# Reading the interface of a minibinder for a Y3-like protein

Our starting design was a 65-residue minibinder that laid two helices across the strands and neighbouring loops of its target, a glycan binding protein Y3-like domain-containing protein from Agaricaceae.

Target sequence: MFSKVYLVASTLIAVAVAQAPLQCYQGLPTSAGPATDCSRFVNTFCDAAAAVPAVRINDSVSRCFNLPDAKVCDFIAWNTFTRNVPPSAANCKSVLNKVISQCVLGGYGQVGPNAYTFTVDVNHGQCGHDVHGGS

Starting binder: MNRFTRVQVFIAEVYYAVNPDKEEMKKIMSKLFKSHYRKYGSRFGLAPEDLEENLAEFRFYLEQL

Here is the predicted structure of the unmutated complex.
Amino acid sequence: MFSKVYLVASTLIAVAVAQAPLQCYQGLPTSAGPATDCSRFVNTFCDAAAAVPAVRINDSVSRCFNLPDAKVCDFIAWNTFTRNVPPSAANCKSVLNKVISQCVLGGYGQVGPNAYTFTVDVNHGQCGHDVHGGS
Amino acid sequence: MNRFTRVQVFIAEVYYAVNPDKEEMKKIMSKLFKSHYRKYGSRFGLAPEDLEENLAEFRFYLEQL
Repeated sequence: MFSKVYLVASTLIAVAVAQAPLQCYQGLPTSAGPATDCSRFVNTFCDAAAAVPAVRINDSVSRCFNLPDAKVCDFIAWNTFTRNVPPSAANCKSVLNKVISQCVLGGYGQVGPNAYTFTVDVNHGQCGHDVHGGS
Repeated sequence: MNRFTRVQVFIAEVYYAVNPDKEEMKKIMSKLFKSHYRKYGSRFGLAPEDLEENLAEFRFYLEQL
């Protein structure tokens, strides 16, 4: 049972949830996907993000990876934690692998409350140039 | 709601869950939205000149939290 807002086109959550579960993006049939195309970059992204010396609270670390056929994988680690630290690589991999396995168009989530938020999105375009996301 | 704004609402919900001062949090989340929009908006297909329109939509959803 949800009581609020995760998937805007549908139901929303009321969140007293100690574990914010994964949230899947919803999109039109023209959305770039599947997010499983991004699986091969999860370890690379997460290891790179964890190696950043410091990430301020409310800041983020991101990487873009090119796919064939004019698509990209966009990964972002958002510091929604309580300290100025990089994300845990293990938590990053755990969340992003679950998102990719459950969410055809990508999505976001946390390992638990007050943790980093990780997003993965598949978009049309090329890294460093125009990128077109679904919505 | 576009993908960018959806993530920002989720982030706001994370912060609201641990901070009871919602008026202060609305101010903080609005500033954070603008910072994130400038940094990442184009990756979500959003034009820089549409910041204020997207911020207004975000604030509308914040009032419902």

On binder helix 1, R3 formed a salt bridge with target D121, while V7, F10 and I11 covered a patch built around target Y25, W78 and Y108. On helix 2, H36, Y40 and F44 gathered around target I76 and W78, and K39 and R43 paired with target D59 and D74.

All the structures here were computed, so take every effect on binding as a prediction rather than a measurement. Each trial edited the best design so far, which I'll call the template.

## Trial 1: R3→V/V18→L

Let's begin on helix 1, with R3→V/V18→L. Besides its salt bridge, binder R3 rested against target Y25 and hydrogen-bonded to the G134 backbone, whereas V18 only grazed target N114. What followed for predicted binding was a large impairment.

The variant could not be placed reliably on the target. Losing the arginine's contacts may have mattered, but the two edits were not separated. The template stayed.

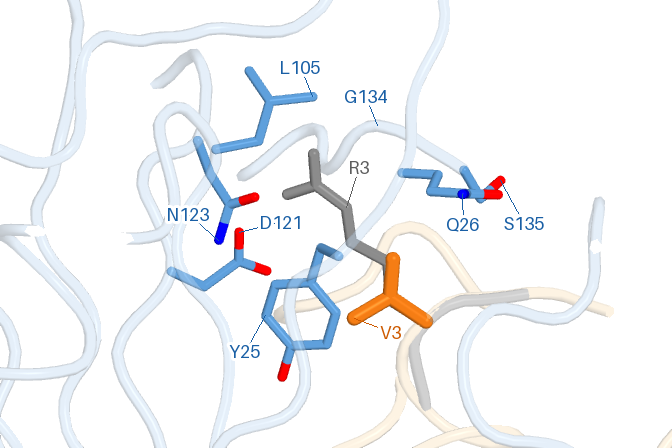
R3→V overlaid on the earlier pose near target Y25, D121 and G134, with the old side chain gray, the new one orange and target residues blue. These views use one predicted model apiece and draw its polar contacts as dashes; some don't hold up in repeat predictions, and the text doesn't count them.

## Trial 2: R3→W

R3→W put a bulky aromatic in place of the same arginine, the partner of target Y25 and D121. Taken alone, this variant was predicted to bind less tightly than the template.

Its pose was uncertain, and it was dropped. Tryptophan cannot form a salt bridge, and in this setting it apparently offered too little in return.

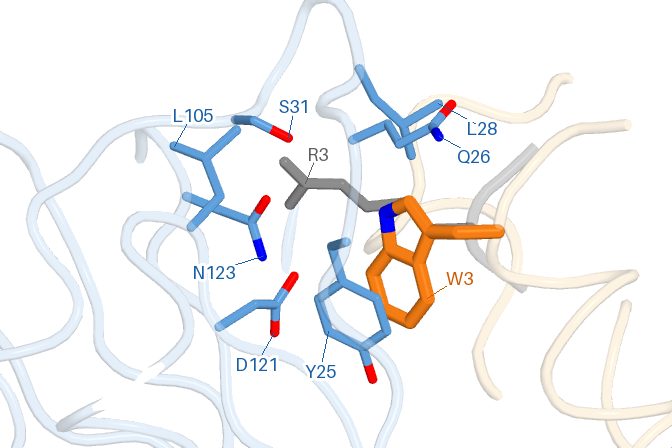
R3→W beside target Y25, L105 and D121.

## Trial 3: F10→M/E13→R

Binder F10 lay against target A20, Y108, Q110 and T117, while E13, a turn further along helix 1, had no steady partner. The computed affinity conferred by F10→M/E13→R trailed that of the template.

No dependable pose emerged, and neither edit was kept. Flexible methionine may fill this site less well than a flat ring, although the charge reversal could also have contributed.

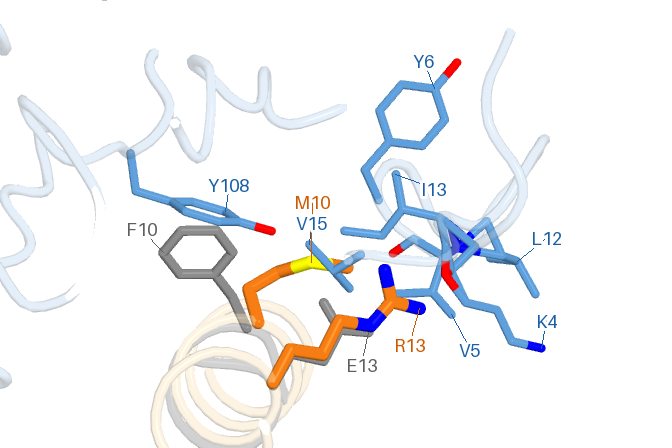
F10→M/E13→R overlaid on the earlier pose, with target Y6, L12, I13 and Y108.

## Trial 4: I11→L

Next came I11→L, at a helix 1 position touching target W78 and T80. Here the modelled binding was far stronger than the template's, and this variant became the new template.

Leucine kept W78 and reached target T117. Binder V14 now met T80, while binder Y15 lost that contact and its hydrogen bonds to target N58 and the N79 backbone. Moving the side-chain branch one carbon outward probably let the helix sit more comfortably, and leucine also favors helices more than isoleucine does.

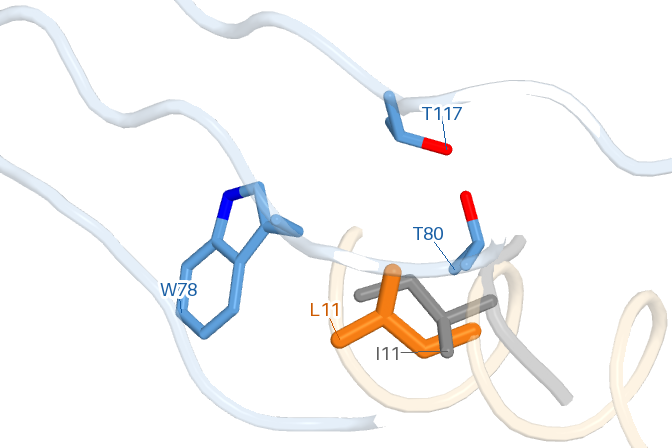
I11→L among target W78, T80 and T117.

## Trial 5: Q8→V

The binder was changed by Q8→V, at a helix 1 residue that only brushed target W78. The predicted result was a steep loss of binding, so Q8 stayed.

Valine found no lasting partner. Binder L11 took over target T80 from V14, and binder H36 moved its hydrogen bond from the target N58 backbone to S60. A β-branched residue may have disturbed the helix, though these small shifts hardly explain so large a loss.

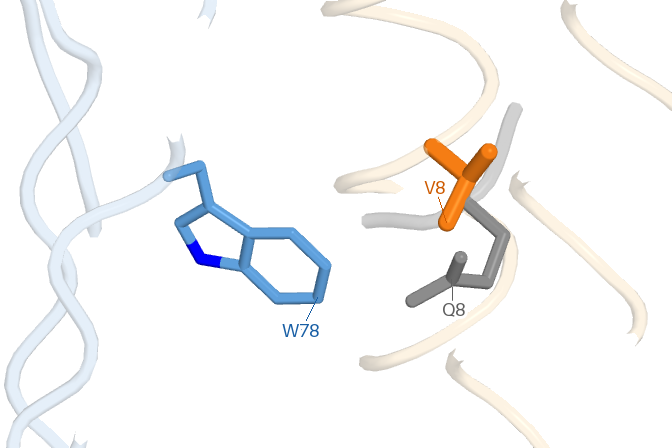
Q8→V next to target W78.

## Trial 6: R3→W

R3→W was now tried on the L11 template, where the arginine touched target Y25 and paired with D121. On its own, the edit was expected to leave binding much weaker.

Tryptophan lay against target Y25, L28, G107 and Y108, and binder F10 gained target P21. However, the salt bridge was gone, along with binder Y40's packing against target S60 and R43's hydrogen bond to target S62. The added surface apparently did not repay those losses, and the template stood.

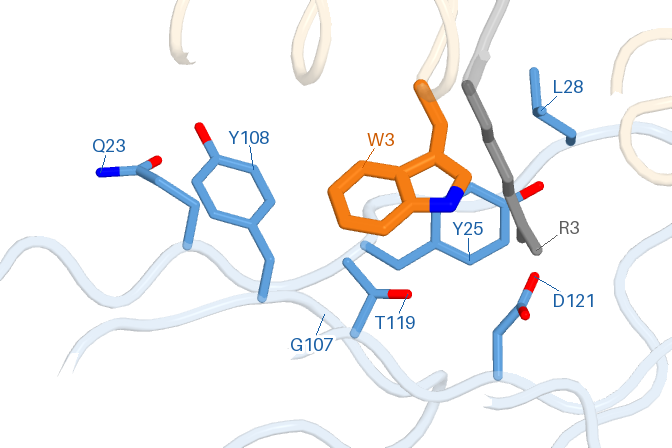
R3→W with target Y25, L28, Y108 and D121.

## Trial 7: K39→A

Over on helix 2, binder K39 made only glancing contact with target D59 and S60 in this template. The predicted affinity conferred by K39→A fell far below the template's.

Alanine had no steady contact, although binder Y15 returned to target N58 and T80. Remember that K39 paired with D59 in the starting design, so its charge may have helped even without a fixed salt bridge. The lysine was retained.

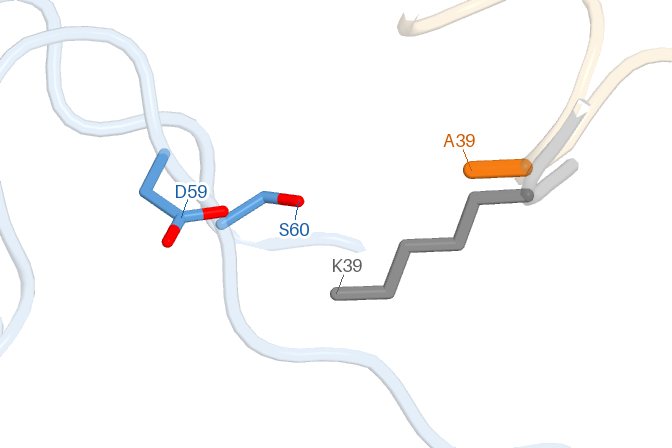
K39→A opposite target D59 and S60.

## Trial 8: R43→S/G45→N

Now consider R43→S/G45→N. Binder R43, on helix 2, paired with target D74 and hydrogen-bonded to S62 and, through its backbone, to N123. G45, in the following loop, had no stable target contact. Computed binding was far weaker than the template's.

The variant had no convincing pose and was set aside. Short, neutral serine cannot replace the salt bridge, but either edit could have been responsible.

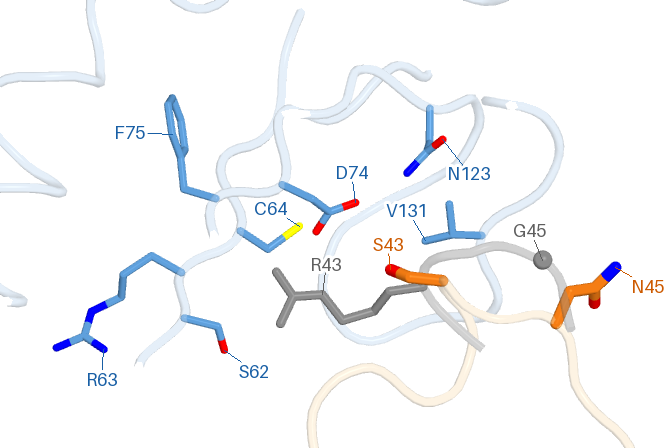
R43→S/G45→N overlaid on the earlier pose near target S62, D74 and N123.

## Trial 9: G45→L

With G45→L, the binder was changed only at that loop glycine, which had no regular partner on the target. What followed was a severe drop in predicted binding.

Again the pose was unresolved, and G45 stayed. Glycine allows tight turns and backbone angles that other residues resist, so the loop may have needed it. That would also fit the previous trial, with asparagine here.

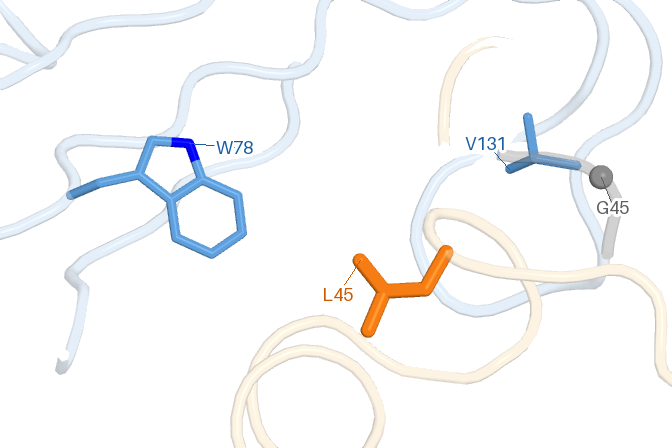
G45→L overlaid on the earlier pose, with target W78 and V131.

## Trial 10: V14→F

V14→F enlarged a helix 1 residue that rested on target T80. Taken alone, this variant was predicted to bind far less tightly than the template.

There was no trustworthy pose from which to read contacts. One plausible explanation is that a space suited to valine could not hold a phenyl ring. V14 remained.

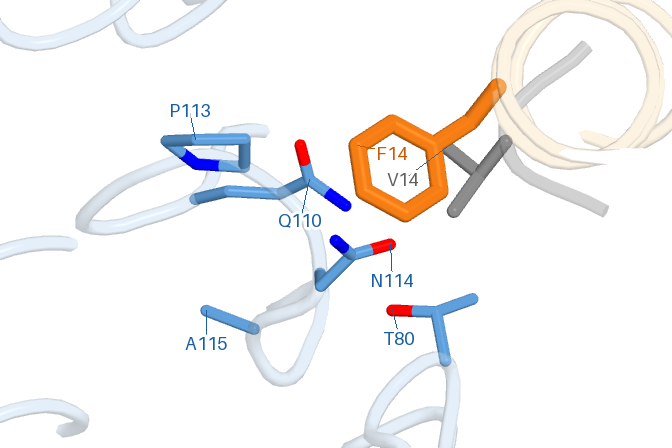
V14→F near target T80, Q110 and N114.

## Trial 11: R6→Q

Binder R6, on helix 1, leaned on target Y108 and hydrogen-bonded to the C24 backbone. The modelled affinity conferred by R6→Q exceeded that of the template, and Q6 was carried forward alongside L11.

Glutamine gave up the C24 bond, but it both packed against Y108 and hydrogen-bonded to it. Its shorter, neutral side chain probably matched the distance to that tyrosine better.

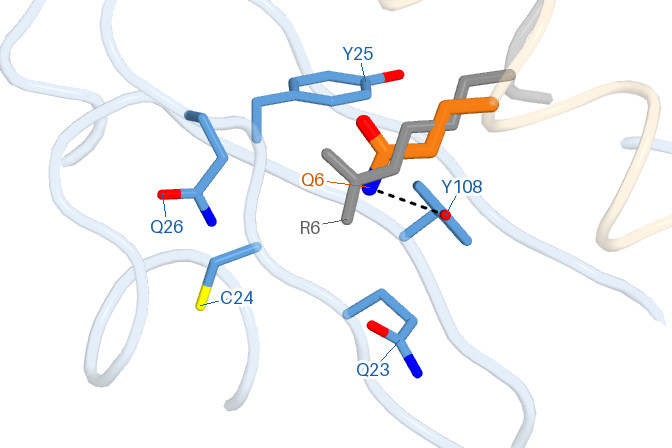
R6→Q with target C24, Y25 and Y108.

## Trial 12: V7→I

We turn to V7→I, at a helix 1 residue nestled among target Y25, W78, Y108 and T119. This variant's predicted binding was on par with the template's.

Isoleucine touched the same residues. The site seemed to tolerate an extra carbon without rewarding it, so the template kept valine.

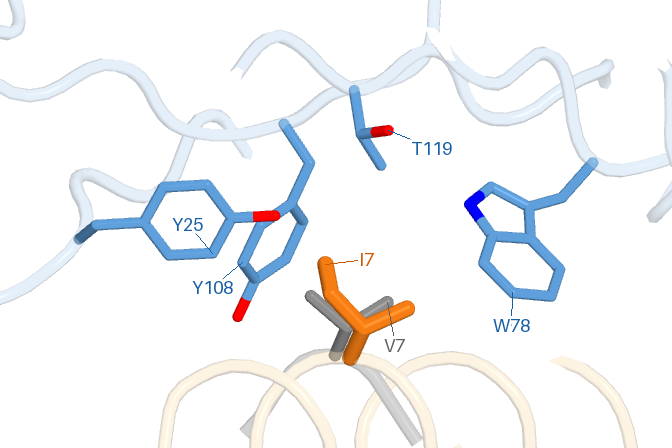
V7→I among target Y25, W78, Y108 and T119.

## Trial 13: L32→K

The binder was changed by L32→K, putting a charge on helix 2 where leucine lay against target N58. Computed binding was impaired.

Lysine still touched N58 and added a salt bridge to target D59, but the binder's pose shifted. An exposed ion pair often earns little, and this one may have come at the expense of the overall fit. The edit was not kept.

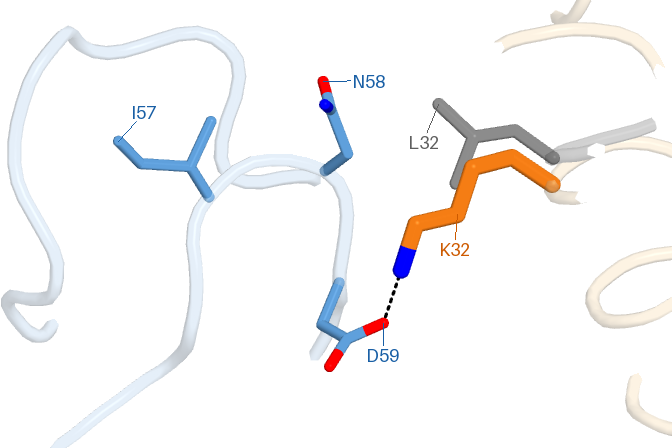
L32→K beside target I57, N58 and D59.

## Trial 14: Y40→L

Y40→L replaced a helix 2 tyrosine that spanned target S60, S62, I76 and W78 and hydrogen-bonded to S60. By itself, the edit was expected to leave binding about as tight as the template's.

Leucine held only I76 and W78, while binder K39 gained a hydrogen bond to the target S60 backbone. Covering the hydrophobic pair may be this position's main job, or the new bond may have compensated. Y40 stayed.

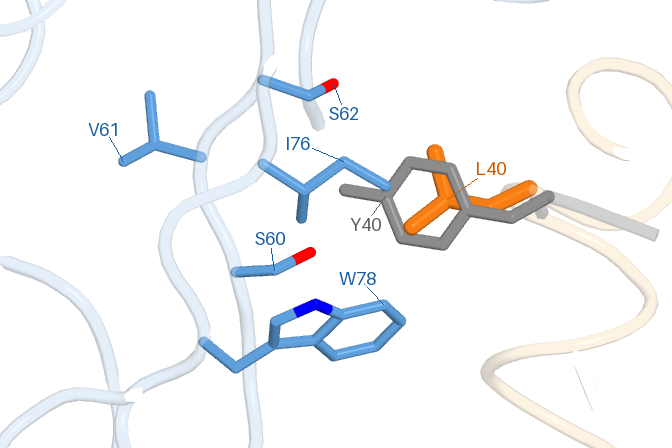
Y40→L over target S60, S62, I76 and W78.

## Trial 15: R3→W/L32→V

This trial edited both helices. Binder R3 touched target Y25, paired with D121 and hydrogen-bonded to N123, while L32 met target N58. The predicted affinity conferred by R3→W/L32→V surpassed the template's, and both edits were carried forward.

Tryptophan settled against target Y25, S31 and L105 and hydrogen-bonded to the Q26 backbone. Valine kept N58, and binder L11 added target T80. Notice that R3→W alone had twice lowered predicted binding. Here the ring sat differently than in trial 6, perhaps helped by Q6 or V32, but L32→V was never tried alone, so neither edit can claim the gain.

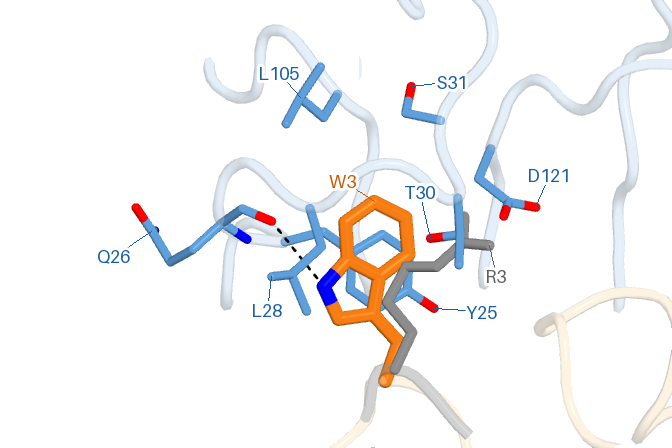
R3→W with target Y25, Q26, S31 and L105.

## Trial 16: V32→M

The next variant was V32→M, which lengthened the helix 2 side chain resting on target N58. Its modelled binding was far weaker than the template's, so V32 stayed.

Methionine also lay against N58, so the contacts don't explain the loss. Together with the lysine result, it suggests that long, flexible side chains suit this position poorly.

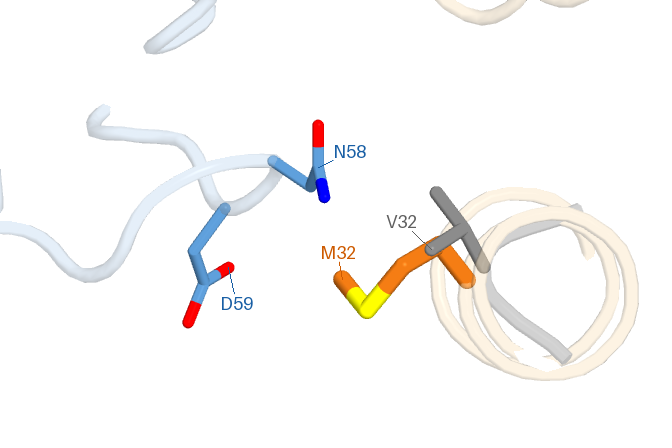
V32→M beside target N58 and D59.

## Trial 17: F10→W/A17→Y

Helix 1 was changed by F10→W/A17→Y. Binder F10 sat against target P21, Y108, Q110 and T117, and A17 just skimmed target N114. A large decline in predicted binding followed.

Tryptophan traded P21 for target A20 and hydrogen-bonded to T117, tyrosine packed against N114, and binder W3 gained target D121. Despite those additions, either larger ring may have strained the fit. Neither was kept.

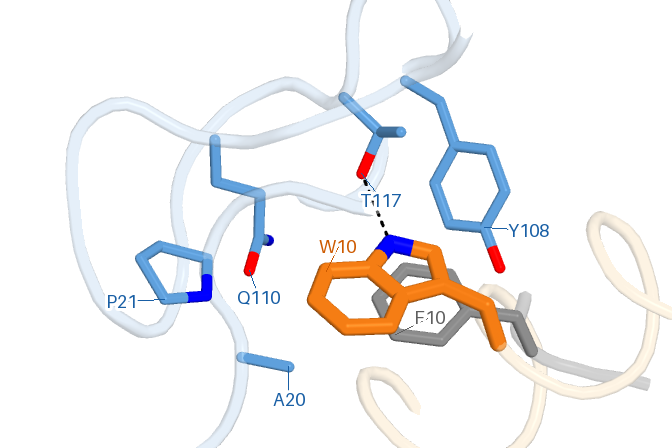
F10→W among target A20, P21, Y108, Q110 and T117.

## Trial 18: Q8→V/F10→Y

Q8→V/F10→Y altered the binder glutamine at the edge of target W78 and the ring lying on target P21, Y108, Q110 and T117. Taken together, the edits were predicted to give looser binding than the template's, and both were dropped.

Valine again had no steady partner. Tyrosine hydrogen-bonded to target Q110 and the A20 backbone, and exchanged P21 for Q23 and G109. Binder Q6 gained target Q26, V14 gained target Q110, and V18 lost target N114. Since Q8→V alone had been costly on an earlier template, we cannot assume that tyrosine was at fault.

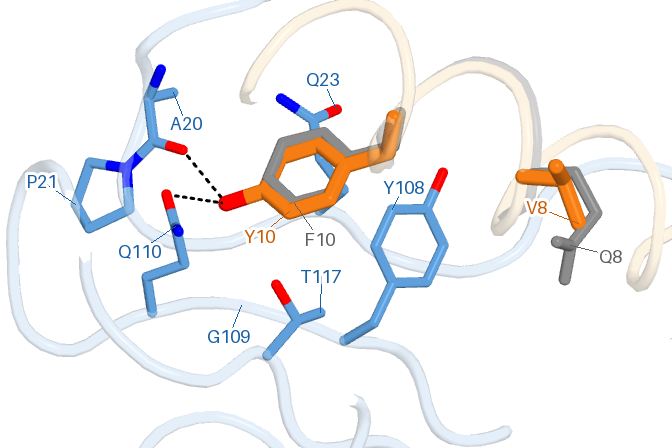
Q8→V/F10→Y with the old binder overlaid on the new pose, near target A20, Q23, Y108 and Q110.

## What this target wants from a binder

The best design overall came from trial 15. It carried R3→W/R6→Q/I11→L/L32→V and was predicted to bind far better than the start, with a confidently modelled interface.

Final binder: MNWFTQVQVFLAEVYYAVNPDKEEMKKIMSKVFKSHYRKYGSRFGLAPEDLEENLAEFRFYLEQL

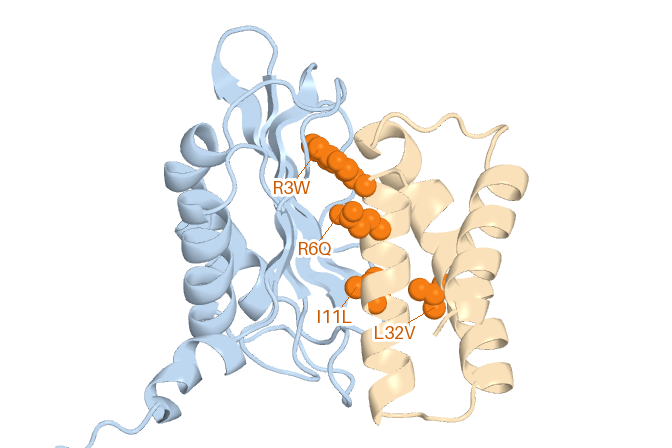
The whole final complex, with the target pale blue, the binder pale orange and the side chains that differ from the start as orange spheres.

The predictions favor a closely fitted hydrophobic face on helix 1, covering target Y25, W78, T80, Y108 and T117. In the binder, that means valine or isoleucine at 7, leucine at 11 and compact valine at 14, with glutamine at 6 beside target Y108. Phenylalanine is the best-supported choice at 10, though its replacements were only tried with other edits. Tryptophan at 3 was favored only alongside Q6 and V32; otherwise arginine, paired with target D121, did better.

On helix 2, they favor a compact, branched side chain at 32 against target N58, and tyrosine or leucine at 40 over target I76 and W78, flanked by the unedited H36 and F44. They also support positive charges facing target D59 and D74, with more direct evidence for K39 than for R43.

They argue against valine at 8, a large ring at 14, long flexible residues at 32 and replacing G45. Extra contacts alone were a poor guide to predicted affinity, and binder residues that hardly met the target still mattered.